# Designing a minibinder against a DUF192 domain

The target is a DUF192 domain-containing protein from Betaproteobacteria.

Target sequence: MSSVMFLRNVSLALGLMTCGASHAAPIIELSAGMHRIEAEVVSNPGTRATGLMHRPSMPAHRGMLFVFPDAGVQCFWMKNTLIPLSIAFLDDDGRIVQIADMQPQSLDNHCSSKPVRFALEMNAGWFKSRGLAAGAKINGIGKAPAGQ

Starting binder: MEEIMKKFGLSKKQMADAKEVYAQLPGRAMSLKLFIKIIKAFLKSQGLNFSDEDTEEILKAVSQ

The predicted pose of the binder on its target:
Amino acid sequence: MSSVMFLRNVSLALGLMTCGASHAAPIIELSAGMHRIEAEVVSNPGTRATGLMHRPSMPAHRGMLFVFPDAGVQCFWMKNTLIPLSIAFLDDDGRIVQIADMQPQSLDNHCSSKPVRFALEMNAGWFKSRGLAAGAKINGIGKAPAGQ
Amino acid sequence: MEEIMKKFGLSKKQMADAKEVYAQLPGRAMSLKLFIKIIKAFLKSQGLNFSDEDTEEILKAVSQ
Repeated sequence: MSSVMFLRNVSLALGLMTCGASHAAPIIELSAGMHRIEAEVVSNPGTRATGLMHRPSMPAHRGMLFVFPDAGVQCFWMKNTLIPLSIAFLDDDGRIVQIADMQPQSLDNHCSSKPVRFALEMNAGWFKSRGLAAGAKINGIGKAPAGQ
Repeated sequence: MEEIMKKFGLSKKQMADAKEVYAQLPGRAMSLKLFIKIIKAFLKSQGLNFSDEDTEEILKAVSQ
């Protein structure tokens, strides 16, 4: 076994033990008008990097809230992502800045139109079918841990 | 693609290599600032020096 392979395996083992001993991704309740959302929160580089990759499906009321440590123009793509998604970029007050529809496994880049710290992913069409567009409020993002 | 290559004096190979760098990036999300930094560094390694604004145009072309 090469020294590089050994060190990589040790890092993976330590990461697995730390992950198993520390924190499951929290699920918080958000709302948009009368519509309830159960959002998994990804607030650190590792969990943000994975996102909803490899998921074969997601229940209609479930989503994922991405929390970044600093506001920035944030860009998303659908690498290794099997389900179609809609993303809403949110300002600090939880208002939708813009929505983009993203196709499975596409490497097309989808960037926020202004600096944001939050993005909410739902199944494709979730926002449009409920009449939600830019300017609509997502309540509950203050429950999320700070981004790291 | 061809418009961006002509505008910035990029060969077909340089554009293909930039697209490969883009496609190899990890994760679901990255700030635009970091994307620009990475592409700019790659182009500089090829002897090409662009502003952040010009690099962003190139990035948009390779991310199609």

All structures and binding effects here are computed estimates that experiments would have to confirm.

## The binder's central loop and strand

Q: The binder's Gln24 grazes target Lys79, Ser31 lies beside target Val73 and Gln74, and Ser63 brushes the target's Leu107 loop. What do Q24E, S31V and S63N do?

A: Predicted affinity decreases sharply, so the starting design remains the parent, the best design so far and the basis for the next variant. Val31 packs against target Gly72 and Gln74, while Glu24 and Asn63 stay marginal. These contacts do not explain the loss.

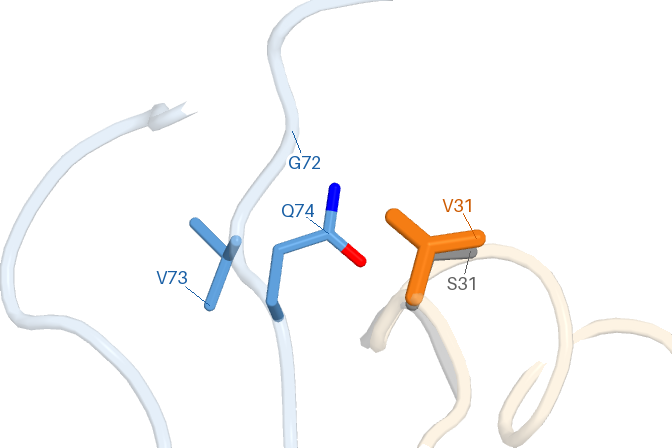
S31V beside target Gly72, Val73 and Gln74, with the old side chain gray, the new one orange and target residues blue. Dashes in these pictures mark polar contacts in a single prediction; some don't hold up in repeat predictions, and the text doesn't count them.

Q: Binder Tyr22 rests on target Trp77, Leu107 and Asn109 and hydrogen-bonds to the Leu107 backbone. Gly27 bonds through its backbone to target Trp77, and Gln24 is peripheral. How does Y22F, Q24W, G27I fare?

A: It is predicted to bind more weakly. Ile27 keeps the backbone bond and adds packing on target Ala49 and Trp77, but Trp24 finds little to touch and Phe22 only skims Trp77. The missing hydroxyl may be what held that ring in place.

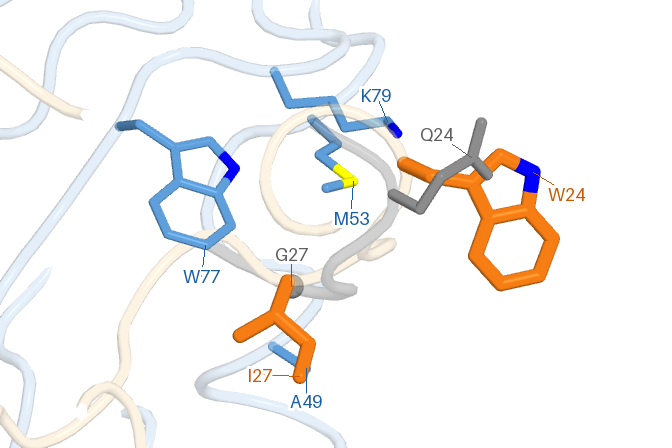
G27I and Q24W with target Ala49, Met53, Trp77 and Lys79.

Q: Binder Arg28 forms a salt bridge with target Glu121, packs on Ala49 and Met53, and hydrogen-bonds to Thr81 and the backbones of Ala49 and Trp77. Binder Leu25 covers target Trp77 and bonds through its backbone to Lys79, while Ala29 sits against target Phe68 and Phe76. What follows from L25A, R28N and A29Y?

A: The combination is predicted to destabilize the complex. Ala25 retains its partners, and Tyr29 adds target Arg48 and Ala49. Asn28 bonds to the target backbone from Arg48 to Thr50 but loses Glu121 and Thr81. A short, neutral amide probably cannot replace arginine's reach and charge.

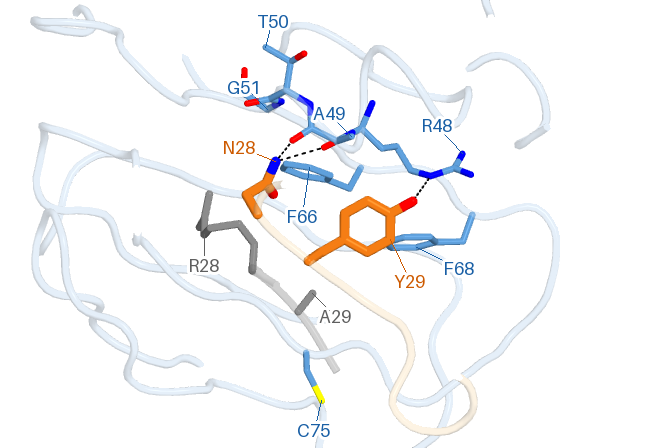
R28N and A29Y near target Arg48, Ala49, Thr50 and Phe68.

Q: Binder Leu32 packs on target Val73 and Cys75, with a backbone bond to Val73. Phe35 also meets Cys75, and Ala29 faces the target's phenylalanines. What happens with A29I, L32Y and F35Y?

A: This variant is predicted to be severely damaging, and the model cannot place it reliably on the target. All three side chains grow, so crowding along the paired strands is plausible, though no single substitution can be blamed.

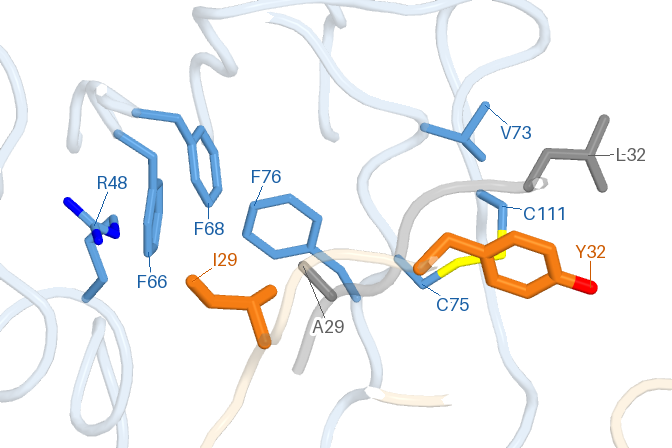
A29I and L32Y near target Phe68, Val73, Cys75 and Phe76.

Q: Binder Lys13 has no consistent target contact, Ser31 is marginal, and Arg28 pairs with target Glu121. What is the effect of K13E, R28Q and S31A?

A: Predicted affinity decreases steeply, and no trustworthy binding pose emerges. Glutamine can hydrogen-bond but cannot form a salt bridge, which makes R28Q the leading suspect.

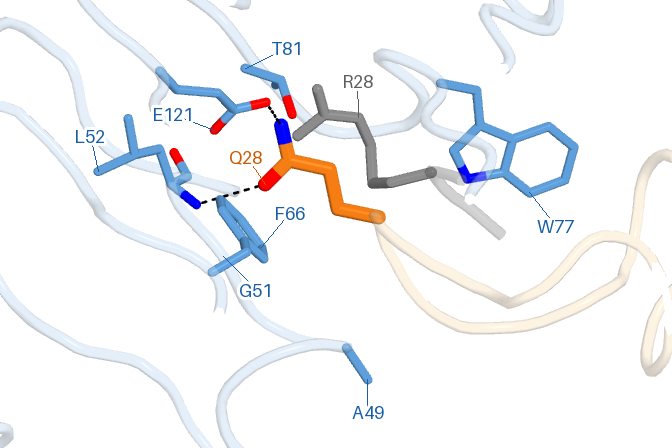
R28Q with target Ala49, Trp77, Thr81 and Glu121.

## The helices and the target's N-terminal segment

Q: Binder Ala23 bonds through its backbone to target Lys79, Gln64 grazes target Asp108, and Gly9 has no regular partner. What about G9N, A23K and Q64N?

A: The variant is predicted to bind more tightly and becomes the parent, carrying all three substitutions forward. Lys23 keeps the backbone bond and now packs on target Leu107, while Asn9 and Asn64 add no contacts. Lysine's long hydrocarbon stem may help by covering the leucine, although its contribution is not isolated.

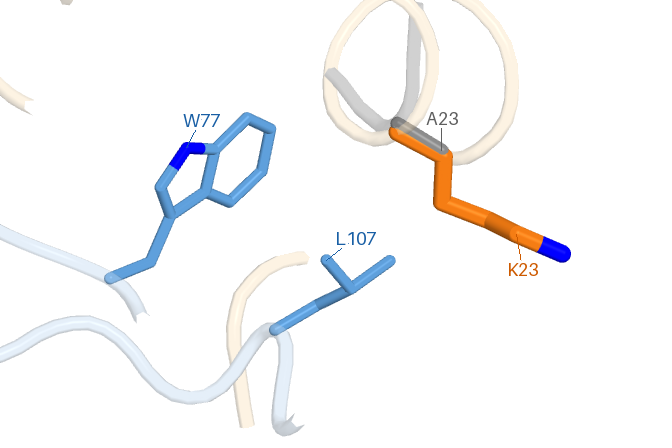
A23K with target Trp77 and Leu107, the old binder laid onto the new pose.

Q: Binder Arg28 reaches target Glu121, Leu32 lies on target Val73 and Cys75, and Ser63 skirts the Leu107 loop. How do R28F, L32F and S63K work out?

A: They are predicted to destabilize the complex greatly, leaving the pose uncertain. Phenylalanine offers Glu121 neither a charge nor a hydrogen-bond donor, and a second ring at position 32 may fit poorly.

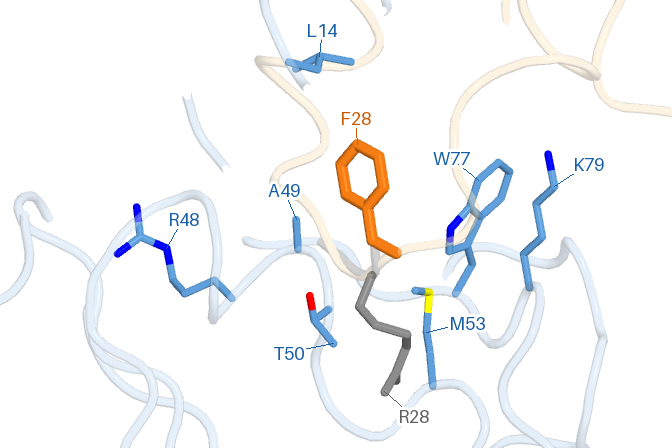
R28F near target Ala49, Met53, Trp77 and Lys79.

Q: Binder Leu25 covers target Trp77. In this parent's model, Pro26 and Ala41 meet the target's N-terminal segment, the former at Leu14 and Leu16 and the latter at Phe6. What comes of L25F, P26L and A41S?

A: Much weaker binding is predicted. Phe25 turns to target Leu7, Val10 and Leu14, Leu26 takes over Trp77 and the Lys79 bond, and Ser41 hardly reaches Phe6. Binder Gly27 loses its backbone bond to Trp77. The loop appears to slip out of register, perhaps because proline no longer restrains it.

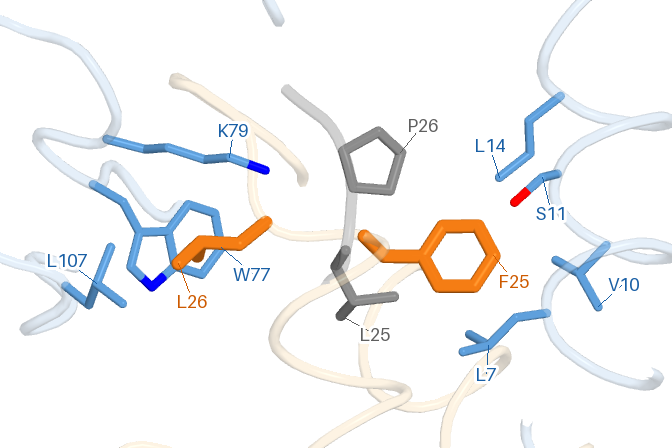
L25F and P26L with target Leu7, Val10, Leu14, Trp77 and Lys79.

Q: Binder Ile38 packs on target Phe6 and Val10, Phe42 on target Ser3 and Phe6, and Arg28 holds its salt bridge. Where do R28I, I38H and F42L lead?

A: Predicted affinity decreases greatly, with no dependable pose to inspect. Isoleucine cannot supply arginine's polar bonds, and the other substitutions might disturb the packing of the binder's third helix.

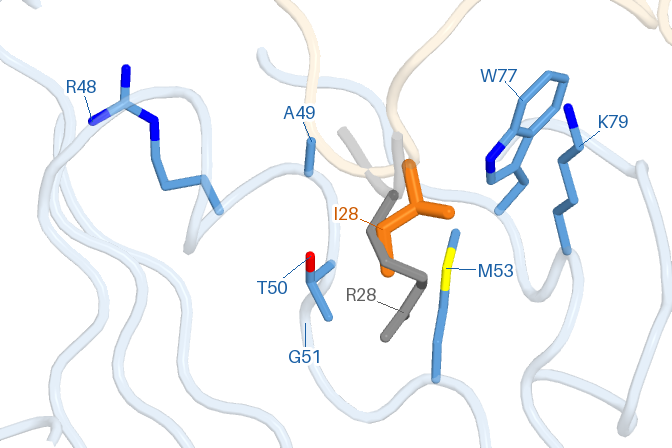
R28I near target Ala49, Met53 and Trp77.

Q: Binder Arg28 and Ala29 face target Glu121 and the Phe68 and Phe76 pair, respectively, while Asn64 brushes target Asp108. What do R28E, A29S and N64H bring?

A: The set is predicted to be highly damaging, and the binder's placement is unresolved. In the parent's geometry, Glu28 would point a negative charge toward Glu121, probably turning attraction into repulsion.

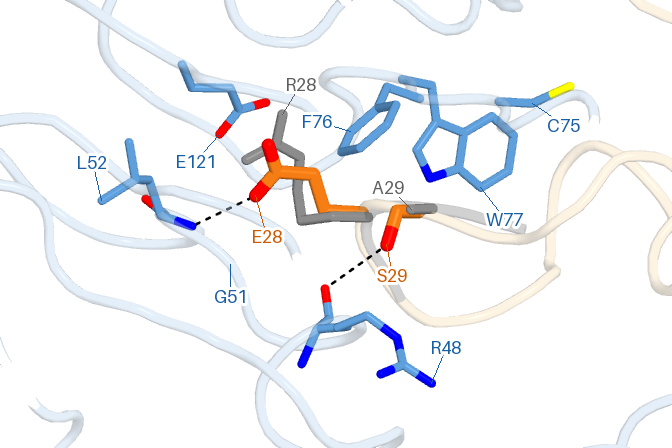
R28E and A29S with target Phe76, Trp77 and Glu121.

Q: Binder Gln24 now rests on target Leu7, Phe42 lies against target Ser3 and Phe6, and Ser63 remains marginal. How does Q24S, F42A, S63T compare?

A: Predicted affinity decreases. Ser24 only grazes target Lys79, Ala42 has no steady partner, and Thr63 changes little. Binder Val21, Pro26 and Ile38 also lose contacts with the N-terminal segment. Reduced packing there may matter, or alanine may leave a gap within the binder.

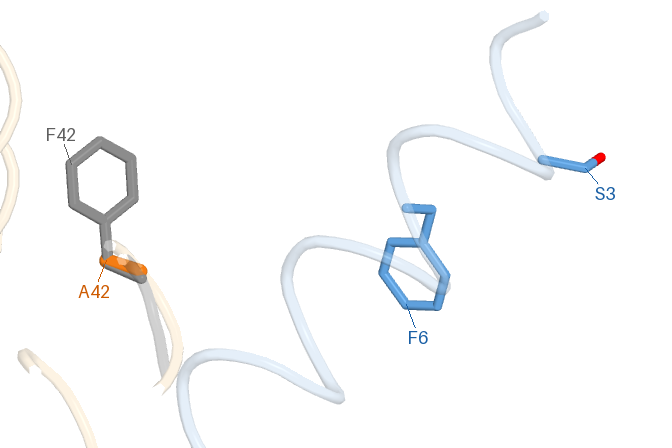
F42A with target Ser3 and Phe6.

Q: Binder Leu34 packs on target Leu14, Phe35 on target Cys75, and Met1 has no consistent contact. What is the result of M1D, L34K and F35Q?

A: Predicted affinity increases substantially, and this variant becomes the parent with all three substitutions. Gln35 hydrogen-bonds to target Asn109, while Asp1 and Lys34 have no steady partners. Binder Ser63 gains packing on Asn109 and Tyr22 on Leu107, even as more N-terminal contacts disappear. A firmer hold on the Leu107 loop may explain the gain, suggesting that the N-terminal packing is dispensable.

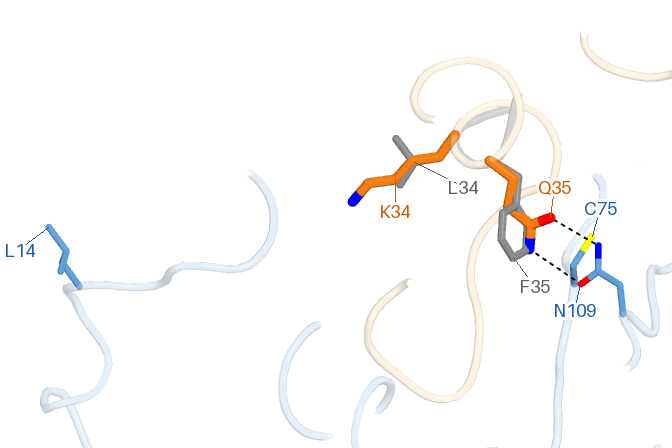
F35Q and L34K with target Leu14, Cys75 and Asn109.

## The surface around target Trp77

Q: In this parent, binder Asp17 and Phe42 lack steady target contacts, and Arg28 still bonds to target Thr81 and Glu121. What do D17K, R28D and F42I do?

A: The variant is predicted to bind far more weakly. Lys17 and Ile42 remain unengaged. Asp28 hydrogen-bonds to target Trp77 and Thr81 but loses the salt bridge, and binder Leu25 loses its bond to Lys79. An acid probably suits this site poorly even when it finds polar partners.

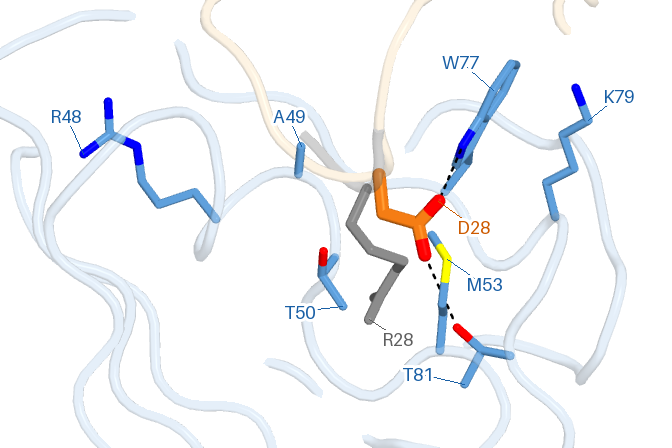
R28D with target Ala49, Trp77, Lys79 and Thr81.

Q: Binder Lys23 packs on target Leu107 and Ser63 on Asn109, while Met30 pairs its backbone with target Cys75. What happens under K23Y, M30D and S63P?

A: Strong destabilization of the complex is predicted. Tyr23 and Asp30 preserve the old contacts, but Pro63 draws back from Asn109. Binder Tyr22 loses its packing on Leu107, and Leu25 its Lys79 bond. Proline may disrupt the terminal helix, and aspartate is generally a poor strand former.

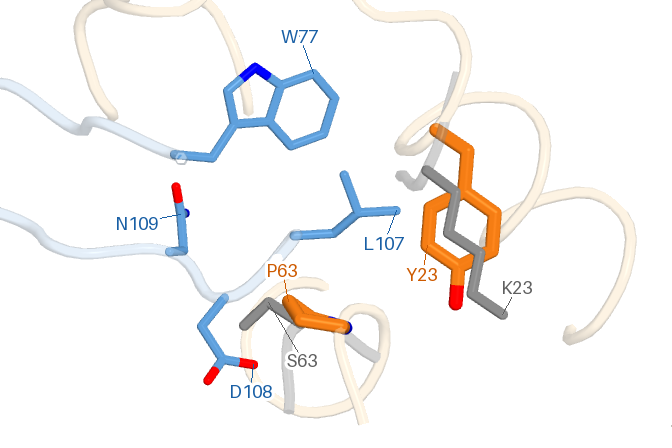
K23Y and S63P with target Trp77, Leu107, Asp108 and Asn109.

Q: Binder Leu25 lies on target Trp77, whereas Glu20 and Phe42 have no regular target partners. How do E20M, L25F and F42Y fare?

A: They are predicted to be tolerated, with essentially no change, so the parent stays. Phe25 keeps both the Trp77 packing and the Lys79 bond, while Met20 and Tyr42 stay uninvolved. Phenylalanine can evidently fit here, which points to P26L or the different parent as the source of the earlier loop shift.

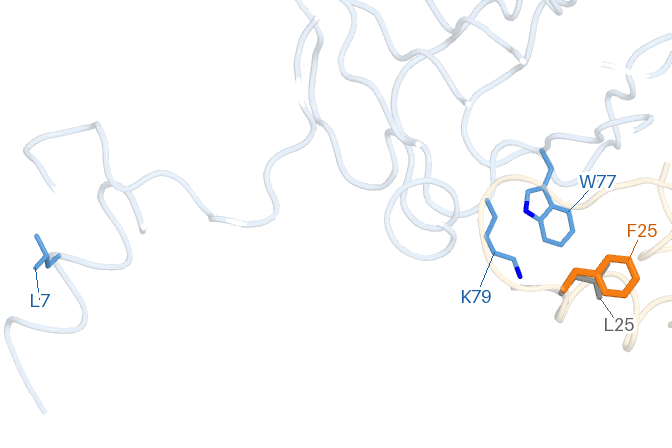
L25F with target Leu7, Trp77 and Lys79.

Q: Binder Val21 has no steady target contact, Arg28 pairs with target Glu121, and Ala29 touches target Phe68 and Phe76. What follows from V21N, R28M and A29S?

A: Predicted affinity decreases markedly. Met28 packs on target Thr50, Gly51 and Phe66 but gives up Thr81 and Glu121. Ser29 bonds to the target's Arg48 backbone and leaves Phe68, while Asn21 adds nothing. Length without a charged tip seems insufficient at position 28.

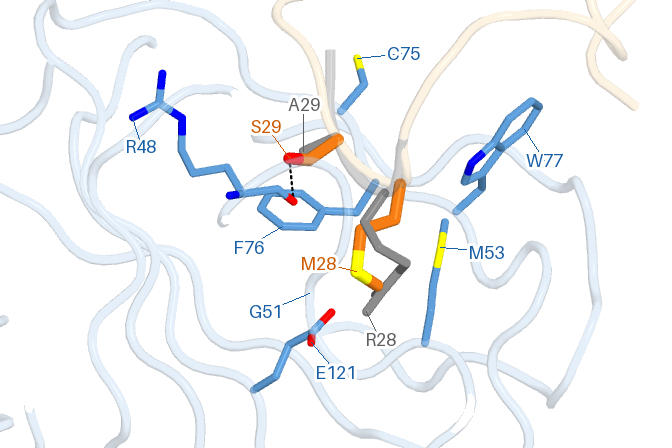
R28M and A29S with target Arg48, Gly51, Phe76 and Glu121.

Q: Binder Tyr22 bonds to the target's Leu107 backbone, Ala29 sits against the phenylalanine pair, and Glu20 is unengaged. What about E20L, Y22F and A29I?

A: This combination is predicted to be very damaging. Leu20 finds no partner, and Phe22 keeps target Trp77 and Asn109 but loses Leu107. Ile29 adds packing on target Arg48 and Phe66. As before, extra hydrophobic contact seems not to repay the lost hydroxyl, and a branched residue may strain the strand pairing.

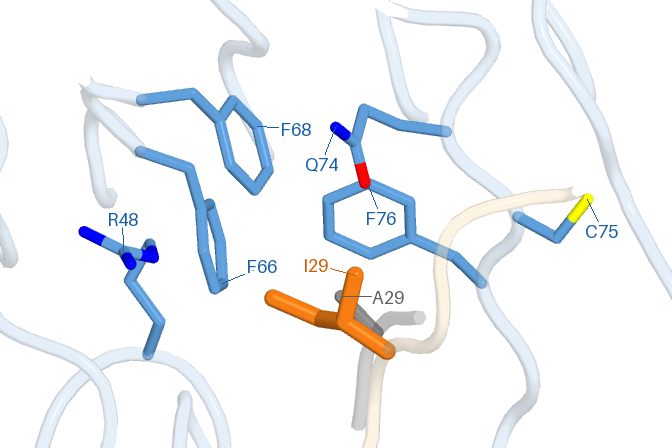
A29I with target Arg48, Phe66, Phe68 and Phe76.

Q: Binder Leu25 packs on target Trp77, Gly27 bonds to it through the backbone, and Val21 has no steady partner. What is the effect of V21L, L25Q and G27W?

A: The variant is predicted to bind much more weakly. Trp27 packs on target Ala49 and Trp77, but Gln25 leaves Trp77 and Leu21 adds nothing. Binder Tyr22 loses packing on Leu107 and Asn109, and Arg28 its Thr81 bond. A bulky ring in place of glycine may displace its neighbors.

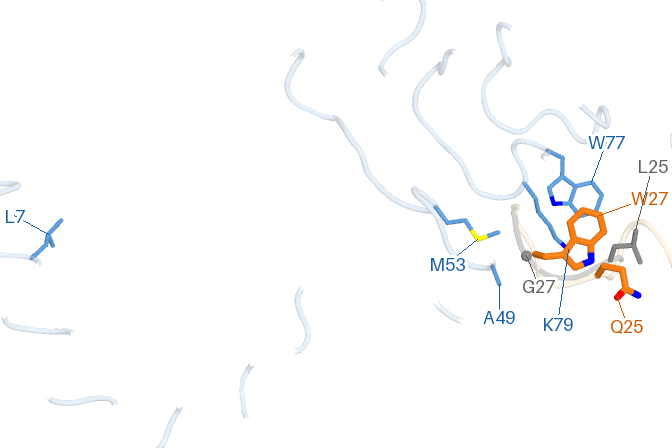
G27W and L25Q with target Ala49, Met53, Trp77 and Lys79.

Q: Binder Leu25 engages target Trp77 and Lys79, Arg28 reaches Thr81 and Glu121, and Asp17 has no regular contact. Where do D17N, L25Q and R28L lead?

A: A large decrease in affinity is predicted. Leu28 packs broadly on target Ala49, Met53, Trp77, Met78 and Lys79, yet loses arginine's side-chain bonds. Gln25 stays on Trp77 without the Lys79 bond, and Asn17 remains unengaged. Nonpolar packing again appears to be a poor exchange for the salt bridge.

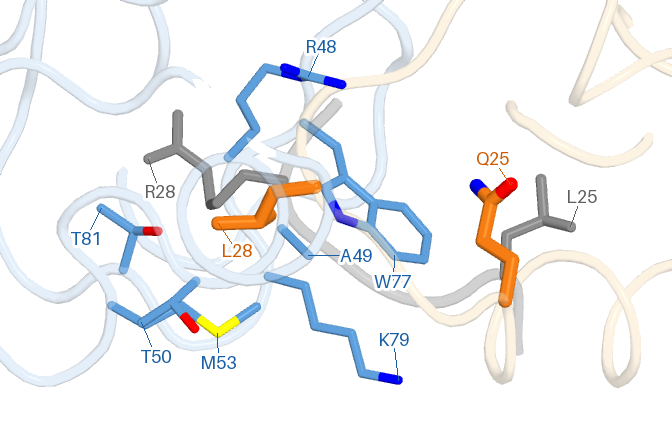
R28L and L25Q with target Ala49, Met53, Trp77, Lys79 and Thr81.

## What the target wants from a binder

The best design carries M1D, G9N, A23K, L34K, F35Q and Q64N. It is predicted to bind much more tightly than the starting binder, with a confidently modelled interface.

Final binder: DEEIMKKFNLSKKQMADAKEVYKQLPGRAMSLKKQIKIIKAFLKSQGLNFSDEDTEEILKAVSN

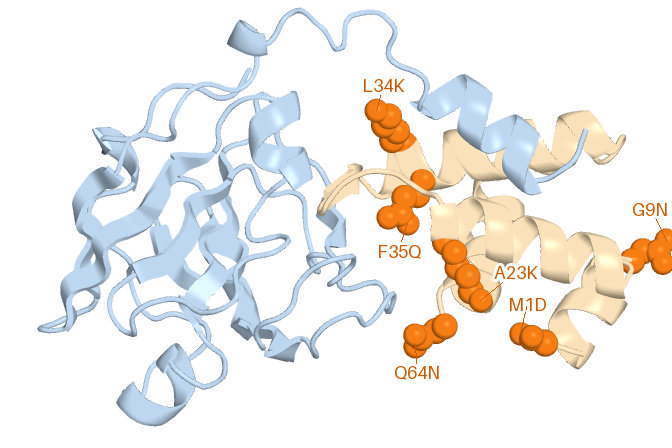
The final complex, with the target pale blue, the binder pale orange and the side chains that differ from the start as orange spheres.

The predictions favor a binder whose backbone follows the target closely: Lys23 and Leu25 bond to target Lys79, Gly27 to Trp77, Arg28 to Ala49 and Trp77, Met30 to Cys75, and Leu32 to Val73. They most consistently favor arginine at position 28, reaching target Glu121 and Thr81. Every variant replacing it has lower predicted affinity, although each also carries other substitutions.

Around that anchor, the models prefer leucine or phenylalanine at binder position 25 over target Trp77, a small alanine at 29 against Phe68 and Phe76, and leucine at 32 over Val73 and Cys75. At the target's Leu107 loop, they favor binder Tyr22 with its hydroxyl, Lys23 with its long stem, Gln35 as a polar partner for Asn109, and a small Ser63.

The predictions argue against replacing Pro26, adding bulk at binder positions 27, 29 or 32, trading hydrogen bonds for hydrophobic contact, or relying on the target's N-terminal segment. Because the substitutions come in groups, these preferences remain inferences.